# Reading a nanobody interface with a DUF2493 domain-containing protein

The starting design is a 119-residue nanobody (VHH) that rests against a DUF2493 domain-containing protein, using both its CDR loops and its framework.

Target sequence: MRVLITGGRDYSDYLALKTAMDMLPNKPSVVIHGNARGADALADRWALESGVFVLRMPALWDTQGKSAGMRRNAAMISLAFPEYCVAFPGGRGTAGMVELCRKAGIPVWVPY

Starting nanobody: EVQLVESGGGLVQPGGSLTLSCAASGFTISPYAMAWYRQAPGKKRELVAGIRNNLFASYMDSVKGRFTISRDNAKNSVYLQMNSLRAEDTAVYYCAAFLFSRRAVLSYWGQGTLVTVSS

Every structure and binding outcome here comes from computation, not experiment. Residues are numbered sequentially along each chain, not by an antibody scheme.

The nanobody's Ala35, Leu47, Ser58 and Asp61 meet a helical stretch of the target, from Leu15 to Met23, while its Arg52 reaches the loop that follows. CDR3 spans target Met23, Leu24, Pro25, Tyr84 and Trp109. Framework Tyr37 and the nanobody's own Trp109 meet target Pro111 and Tyr112, respectively.

Each mutant is an edit of the parent, the best nanobody so far, and is compared with it. Edits carry forward only where stated.

## F98G

Phe98 in CDR3 lies against target Met23 and Trp109. Does replacing it with glycine damage binding?

Prediction: It does; binding suffers badly. No reliable pose emerges. Removing the ring probably empties a hydrophobic part of the interface and may loosen the loop.

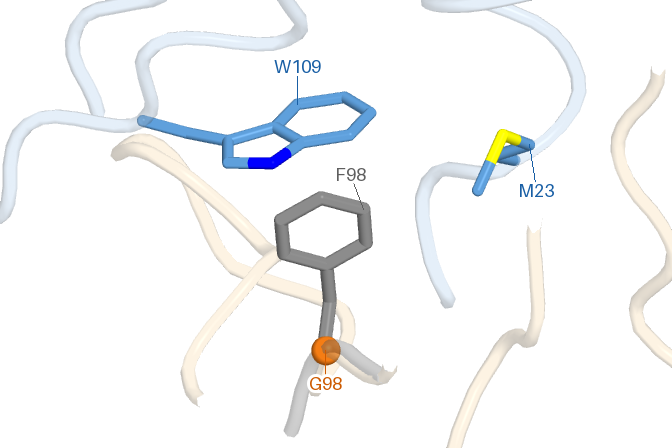
F98G laid onto the parent's pose, with the old side chain gray, the new residue orange, and target Met23 and Trp109 blue. Here and below, any dashes link polar atoms that lie close in one sampled model; the text goes by what most predictions agree on, which may be fewer bonds.

## M34W

Met34 in CDR1 only grazes target Met23. Can I order the tryptophan mutant without losing binding?

Prediction: Yes, binding should hold steady. The nanobody adopts a different pose, yet Trp34 still only grazes Met23, so the extra bulk appears to add little.

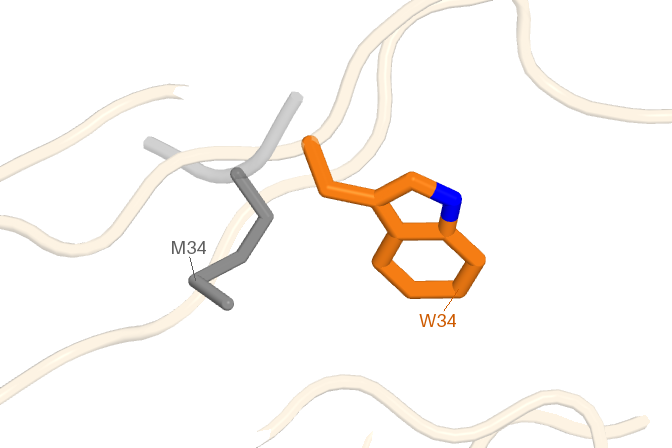
M34W, with no target residue near enough to draw.

## F100V

Phe100 in CDR3 rests on target Leu24, Pro25 and Trp109. I need a binder at least as good as the parent: does valine clear that bar?

Prediction: Yes, it roughly matches the parent. However, the pose changes, and Val100 meets target Lys18, Thr19 and Asp22. The tie therefore does not show that valine can fill the ring's original place.

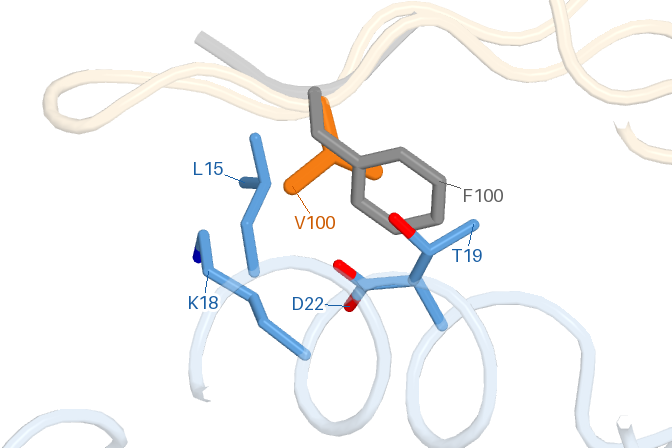
F100V with the parent laid onto the new pose, beside target Leu15, Lys18, Thr19 and Asp22.

## R52Y

Arg52 in CDR2 hydrogen-bonds to the target backbone at Asp22, Leu24 and Pro25 and leans on Met23. If I introduce tyrosine, does binding go down?

Prediction: Yes, it drops. Tyr52 touches target Pro25 but makes none of those bonds. Arginine's several donor groups probably suit the backbone carbonyls at the helix end.

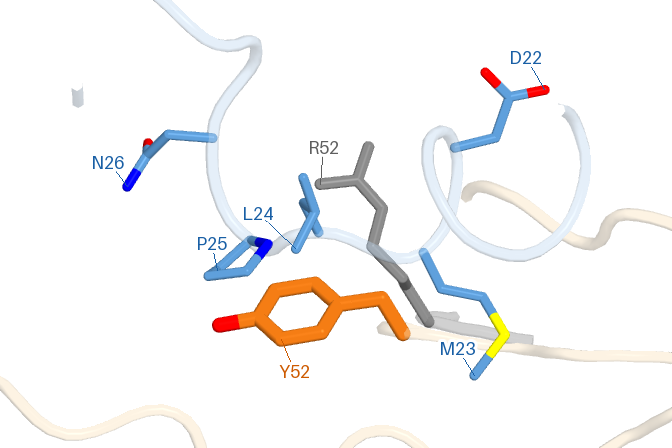
R52Y beside target Asp22, Met23, Leu24, Pro25 and Asn26.

## A104W

Ala104 in CDR3 makes only glancing contact with target Pro107. Does tryptophan tend to improve or spoil binding?

Prediction: It tends to spoil it. Trp104 gains a hydrogen bond from its backbone to target Tyr84, so the contacts do not explain the loss. The loop may accommodate a large side chain poorly.

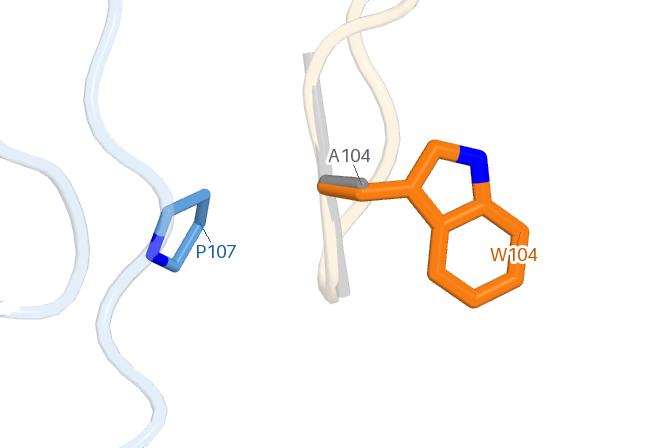
A104W beside target Pro107.

## V105F

Val105 in CDR3 nestles against target Tyr84 and Trp109. Does phenylalanine here harm binding?

Prediction: It does, severely. The mutant cannot be placed on the target with confidence. A space that suits compact valine may be too tight for a ring.

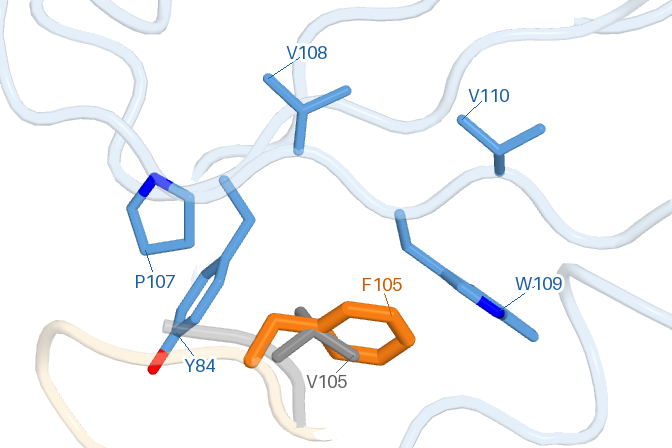
V105F beside target Tyr84, Pro107, Val108, Trp109 and Val110.

## A33I

Ala33 in CDR1 just reaches target Met23. Can I switch to isoleucine without worrying about binding?

Prediction: Yes, binding should improve. Ile33 presses against target Met23 and Pro25, although the nanobody's Ala35 and Phe98 lose their contacts with Met23. The longer hydrophobic side chain probably fills space that alanine leaves open. A33I is carried forward.

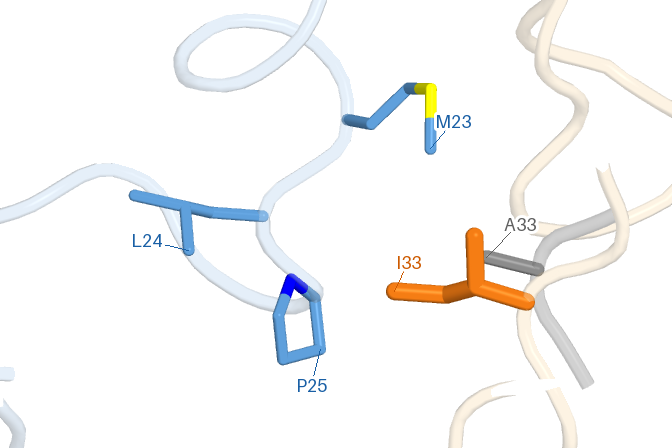
A33I beside target Met23, Leu24 and Pro25.

## F100Y

In the new parent, Phe100 contacts target Leu24, Pro25, Tyr84 and Trp109. Is the tyrosine mutant at least as good?

Prediction: No, it falls far short. It has no dependable pose. Tyrosine adds only a hydroxyl, which suggests that this largely hydrophobic site lacks the room or a bonding partner for it.

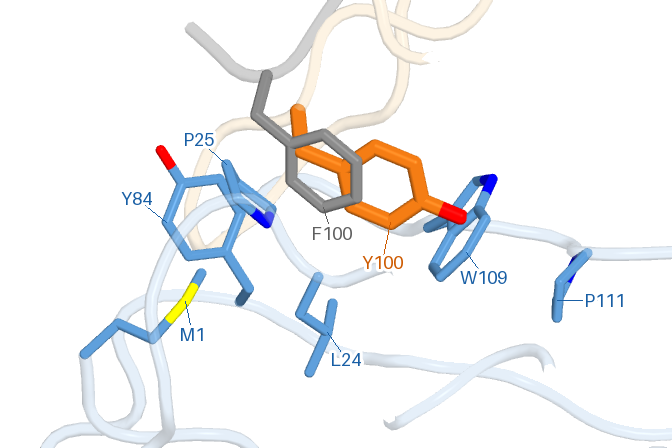
F100Y laid onto the parent's pose, beside target Met1, Leu24, Pro25, Tyr84, Trp109 and Pro111.

## S101W

Ser101 in CDR3 hydrogen-bonds through its backbone to target Tyr84. If I put tryptophan there, does binding fall?

Prediction: Yes, it falls sharply. The pose becomes uncertain. Even a backbone bond depends on loop shape, and the bulky indole may keep this loop from settling against the target.

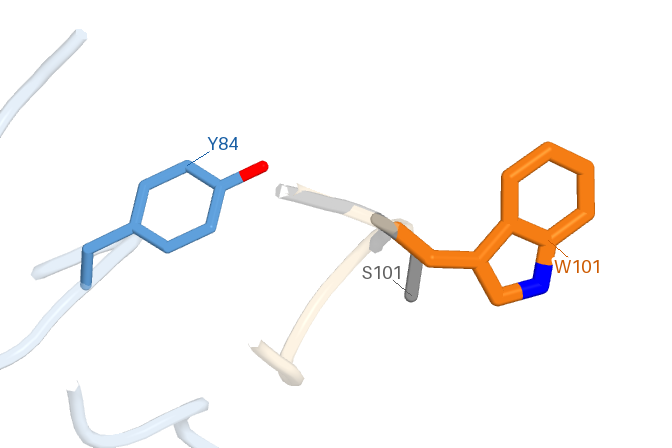
S101W laid onto the parent's pose, beside target Tyr84.

## A104T

The nanobody's Ala104 still only brushes target Pro107. Would threonine help or hurt binding?

Prediction: It is likely to hurt. Thr104 brushes Pro107 much as alanine does, leaving no clear cause in the contacts. Since tryptophan also fares worse, the position may prefer a small residue.

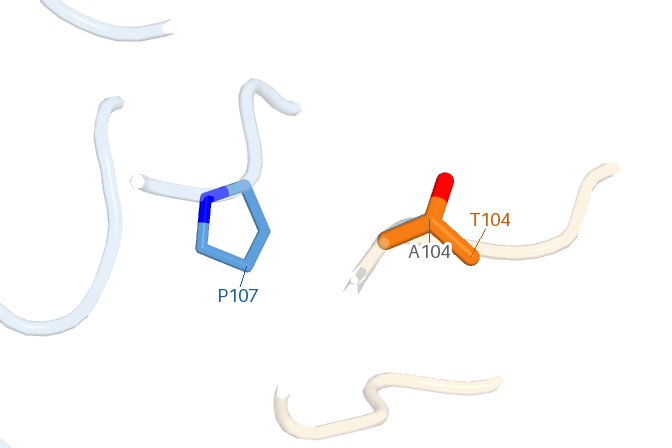
A104T beside target Pro107.

## I33T

Ile33 in CDR1 sits against target Met23 and Pro25. Does changing it to threonine damage binding?

Prediction: It does; binding suffers greatly. Thr33 loses Pro25 and scarcely reaches Met23. Threonine is branched like isoleucine, but is probably too short and polar for this patch.

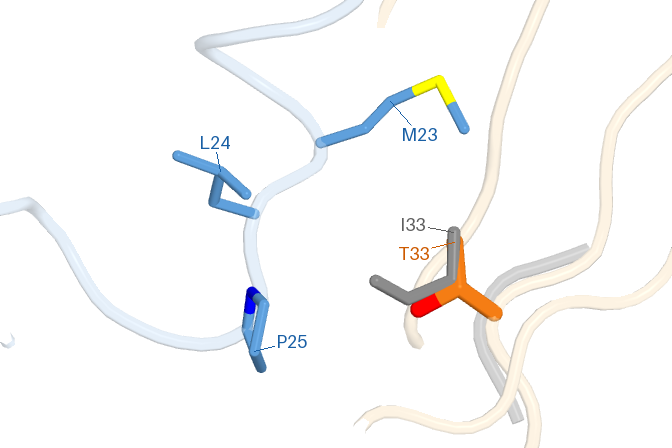
I33T beside target Met23, Leu24 and Pro25.

## N54D

Asn54 in CDR2 has no consistent contact with the target. Can I order the aspartate mutant without sacrificing binding?

Prediction: Yes, binding should improve. Asp54 has no consistent contact either, so direct contacts do not explain the gain. The added negative charge might act on loop shape or at a distance. N54D joins A33I in the parent.

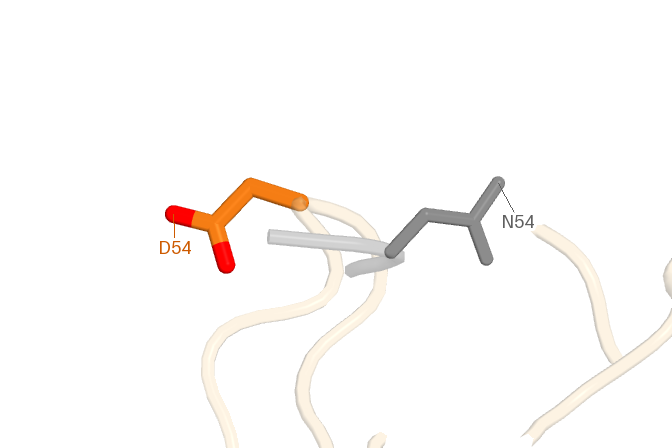
N54D with the previous parent laid onto the new pose and no target residue near enough to draw.

## I33T with Asp54 present

The parent's Ile33 again rests on target Met23 and Pro25. In this background, does threonine measure up to the parent?

Prediction: No, it misses by a wide margin. Thr33 keeps only a faint contact with Met23. Whatever the nanobody's Asp54 contributes, it apparently cannot replace this hydrophobic packing.

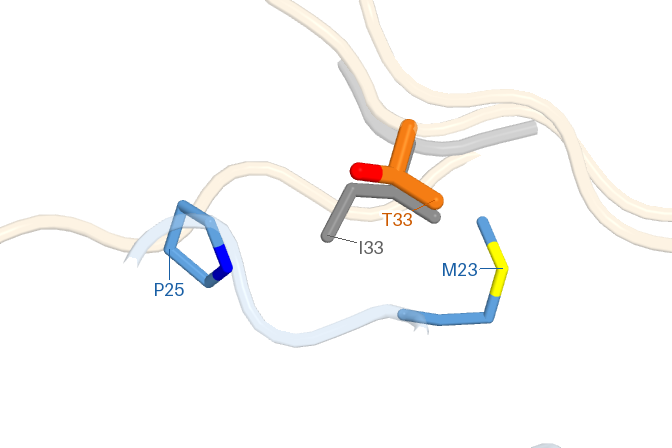
I33T beside target Met23 and Pro25.

## N53S

Asn53 in CDR2 makes no lasting contact with the target. If I introduce serine, does binding go down?

Prediction: No, it holds steady. Ser53 also finds no regular partner, so exchanging these small polar residues probably leaves the interface undisturbed.

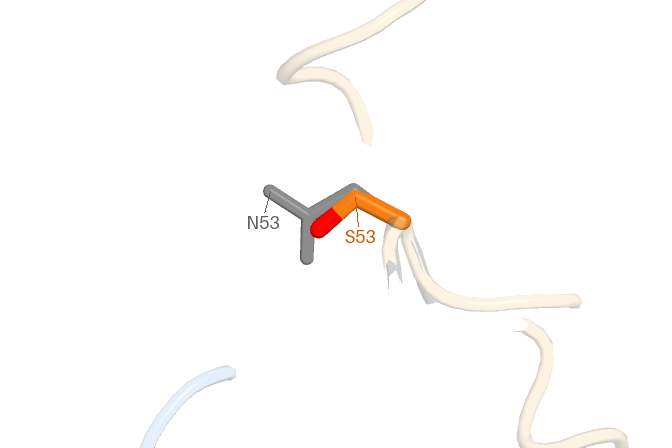
N53S, with no target residue near enough to draw.

## F98Y

Phe98 in CDR3 now leans on target Trp109 alone. Does tyrosine tend to improve or spoil binding?

Prediction: It seems to do neither. Tyr98 keeps the same contact. Set beside the glycine mutant, this suggests that the ring matters and that a hydroxyl is tolerated here.

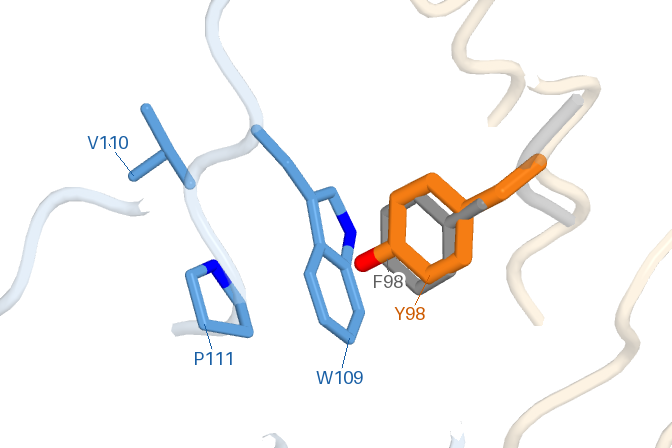
F98Y beside target Trp109, Val110 and Pro111.

## F56H

Phe56 in CDR2 lies against target Asp22. Does histidine in its place weaken binding?

Prediction: It doesn't; binding is stable. His56 only skims Asp22. The contact between a phenyl ring and this acidic residue probably contributes little.

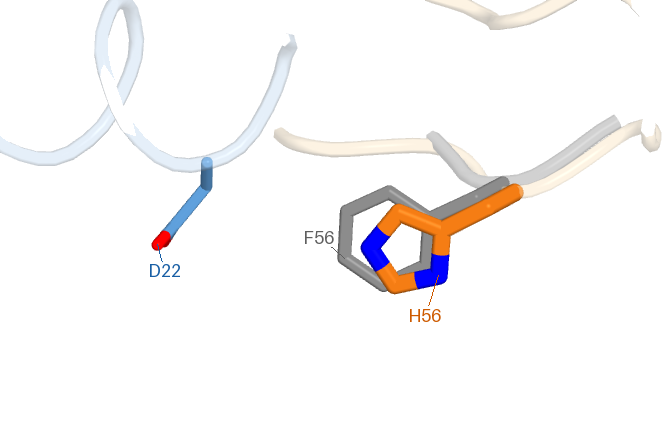
F56H beside target Asp22.

## F100Q

Phe100 in CDR3 bridges target Leu24, Pro25, Tyr84 and Trp109. Can I swap in glutamine and keep binding?

Prediction: No, binding likely drops steeply. The pose changes, and Gln100 hydrogen-bonds to target Thr19. A polar amide seems a poor substitute in the ring's hydrophobic site, and the new arrangement apparently fails to compensate as valine's does.

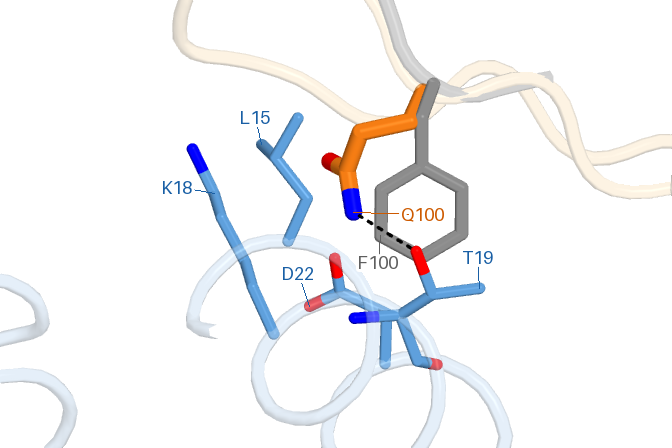
F100Q with the parent laid onto the new pose, beside target Leu15, Lys18, Thr19 and Asp22.

## F56K

The parent retains Phe56 against target Asp22. If matching the parent is the bar, does lysine clear it?

Prediction: Yes, it comes out about level. Despite its positive charge, Lys56 forms no stable contact with Asp22 or any other target residue. This position appears permissive.

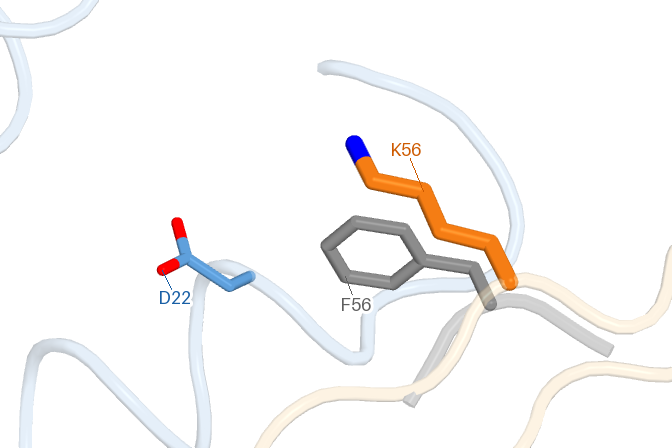
F56K beside target Asp22.

## R52T

Arg52 in CDR2 now hydrogen-bonds to the target backbone at Asp22 and Leu24 and lies along Met23. Would threonine improve or spoil binding?

Prediction: It should spoil it badly. Thr52 still touches Met23, but the hydrogen bonds vanish and the nanobody's Ile33 loses target Pro25. As with tyrosine, the missing bonds are the likely cause, and they may also support the neighbouring packing.

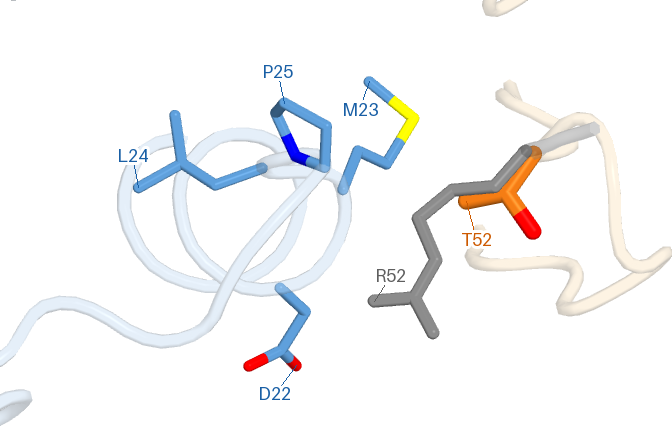
R52T beside target Asp22, Met23, Leu24 and Pro25.

## A33I/N54D

The best design in the series is A33I/N54D. It is predicted to bind far better than the start, and its interface is modelled with confidence.

Final nanobody: EVQLVESGGGLVQPGGSLTLSCAASGFTISPYIMAWYRQAPGKKRELVAGIRNDLFASYMDSVKGRFTISRDNAKNSVYLQMNSLRAEDTAVYYCAAFLFSRRAVLSYWGQGTLVTVSS

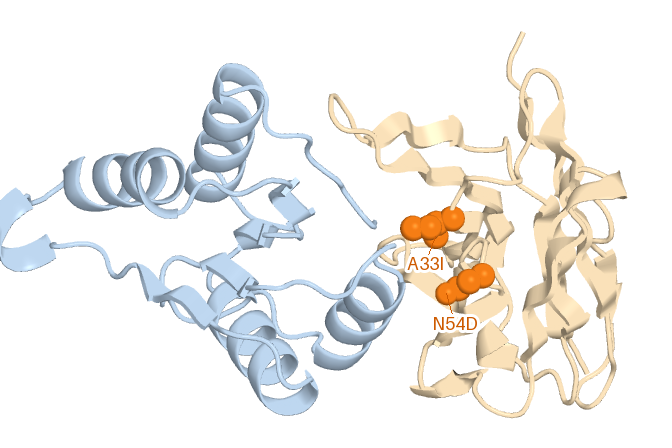
The whole final complex, with the target pale blue, the nanobody pale orange and the A33I/N54D side chains as orange spheres.

## What this target wants from a binder

The predictions favor close hydrophobic packing on two target patches, Met23 to Pro25 and Tyr84 with Trp109. The nanobody's Ile33 covers the first, compact Val105 and an aromatic ring at position 98 cover the second, and Phe100 bridges them. Arg52 adds hydrogen bonds to the target backbone at the helix end, and the backbone of Ser101 bonds to target Tyr84. Aspartate is favored at nanobody position 54, for reasons the contacts leave open.

Around this core, the final model places the nanobody's Leu47, Tyr59 and Asp61 along the target helix, and its Tyr37 against target Pro111 and Tyr112. No mutant tests these positions. The edits tried at nanobody positions 34, 53 and 56 make little predicted difference to binding.

The predictions argue against removing the nanobody's ring at 98, replacing Arg52, putting threonine at 33, adding polar groups at 100, or enlarging residues 101, 104 and 105. They favor extra bulk at position 33, where a hydrophobic patch of the target lies within reach.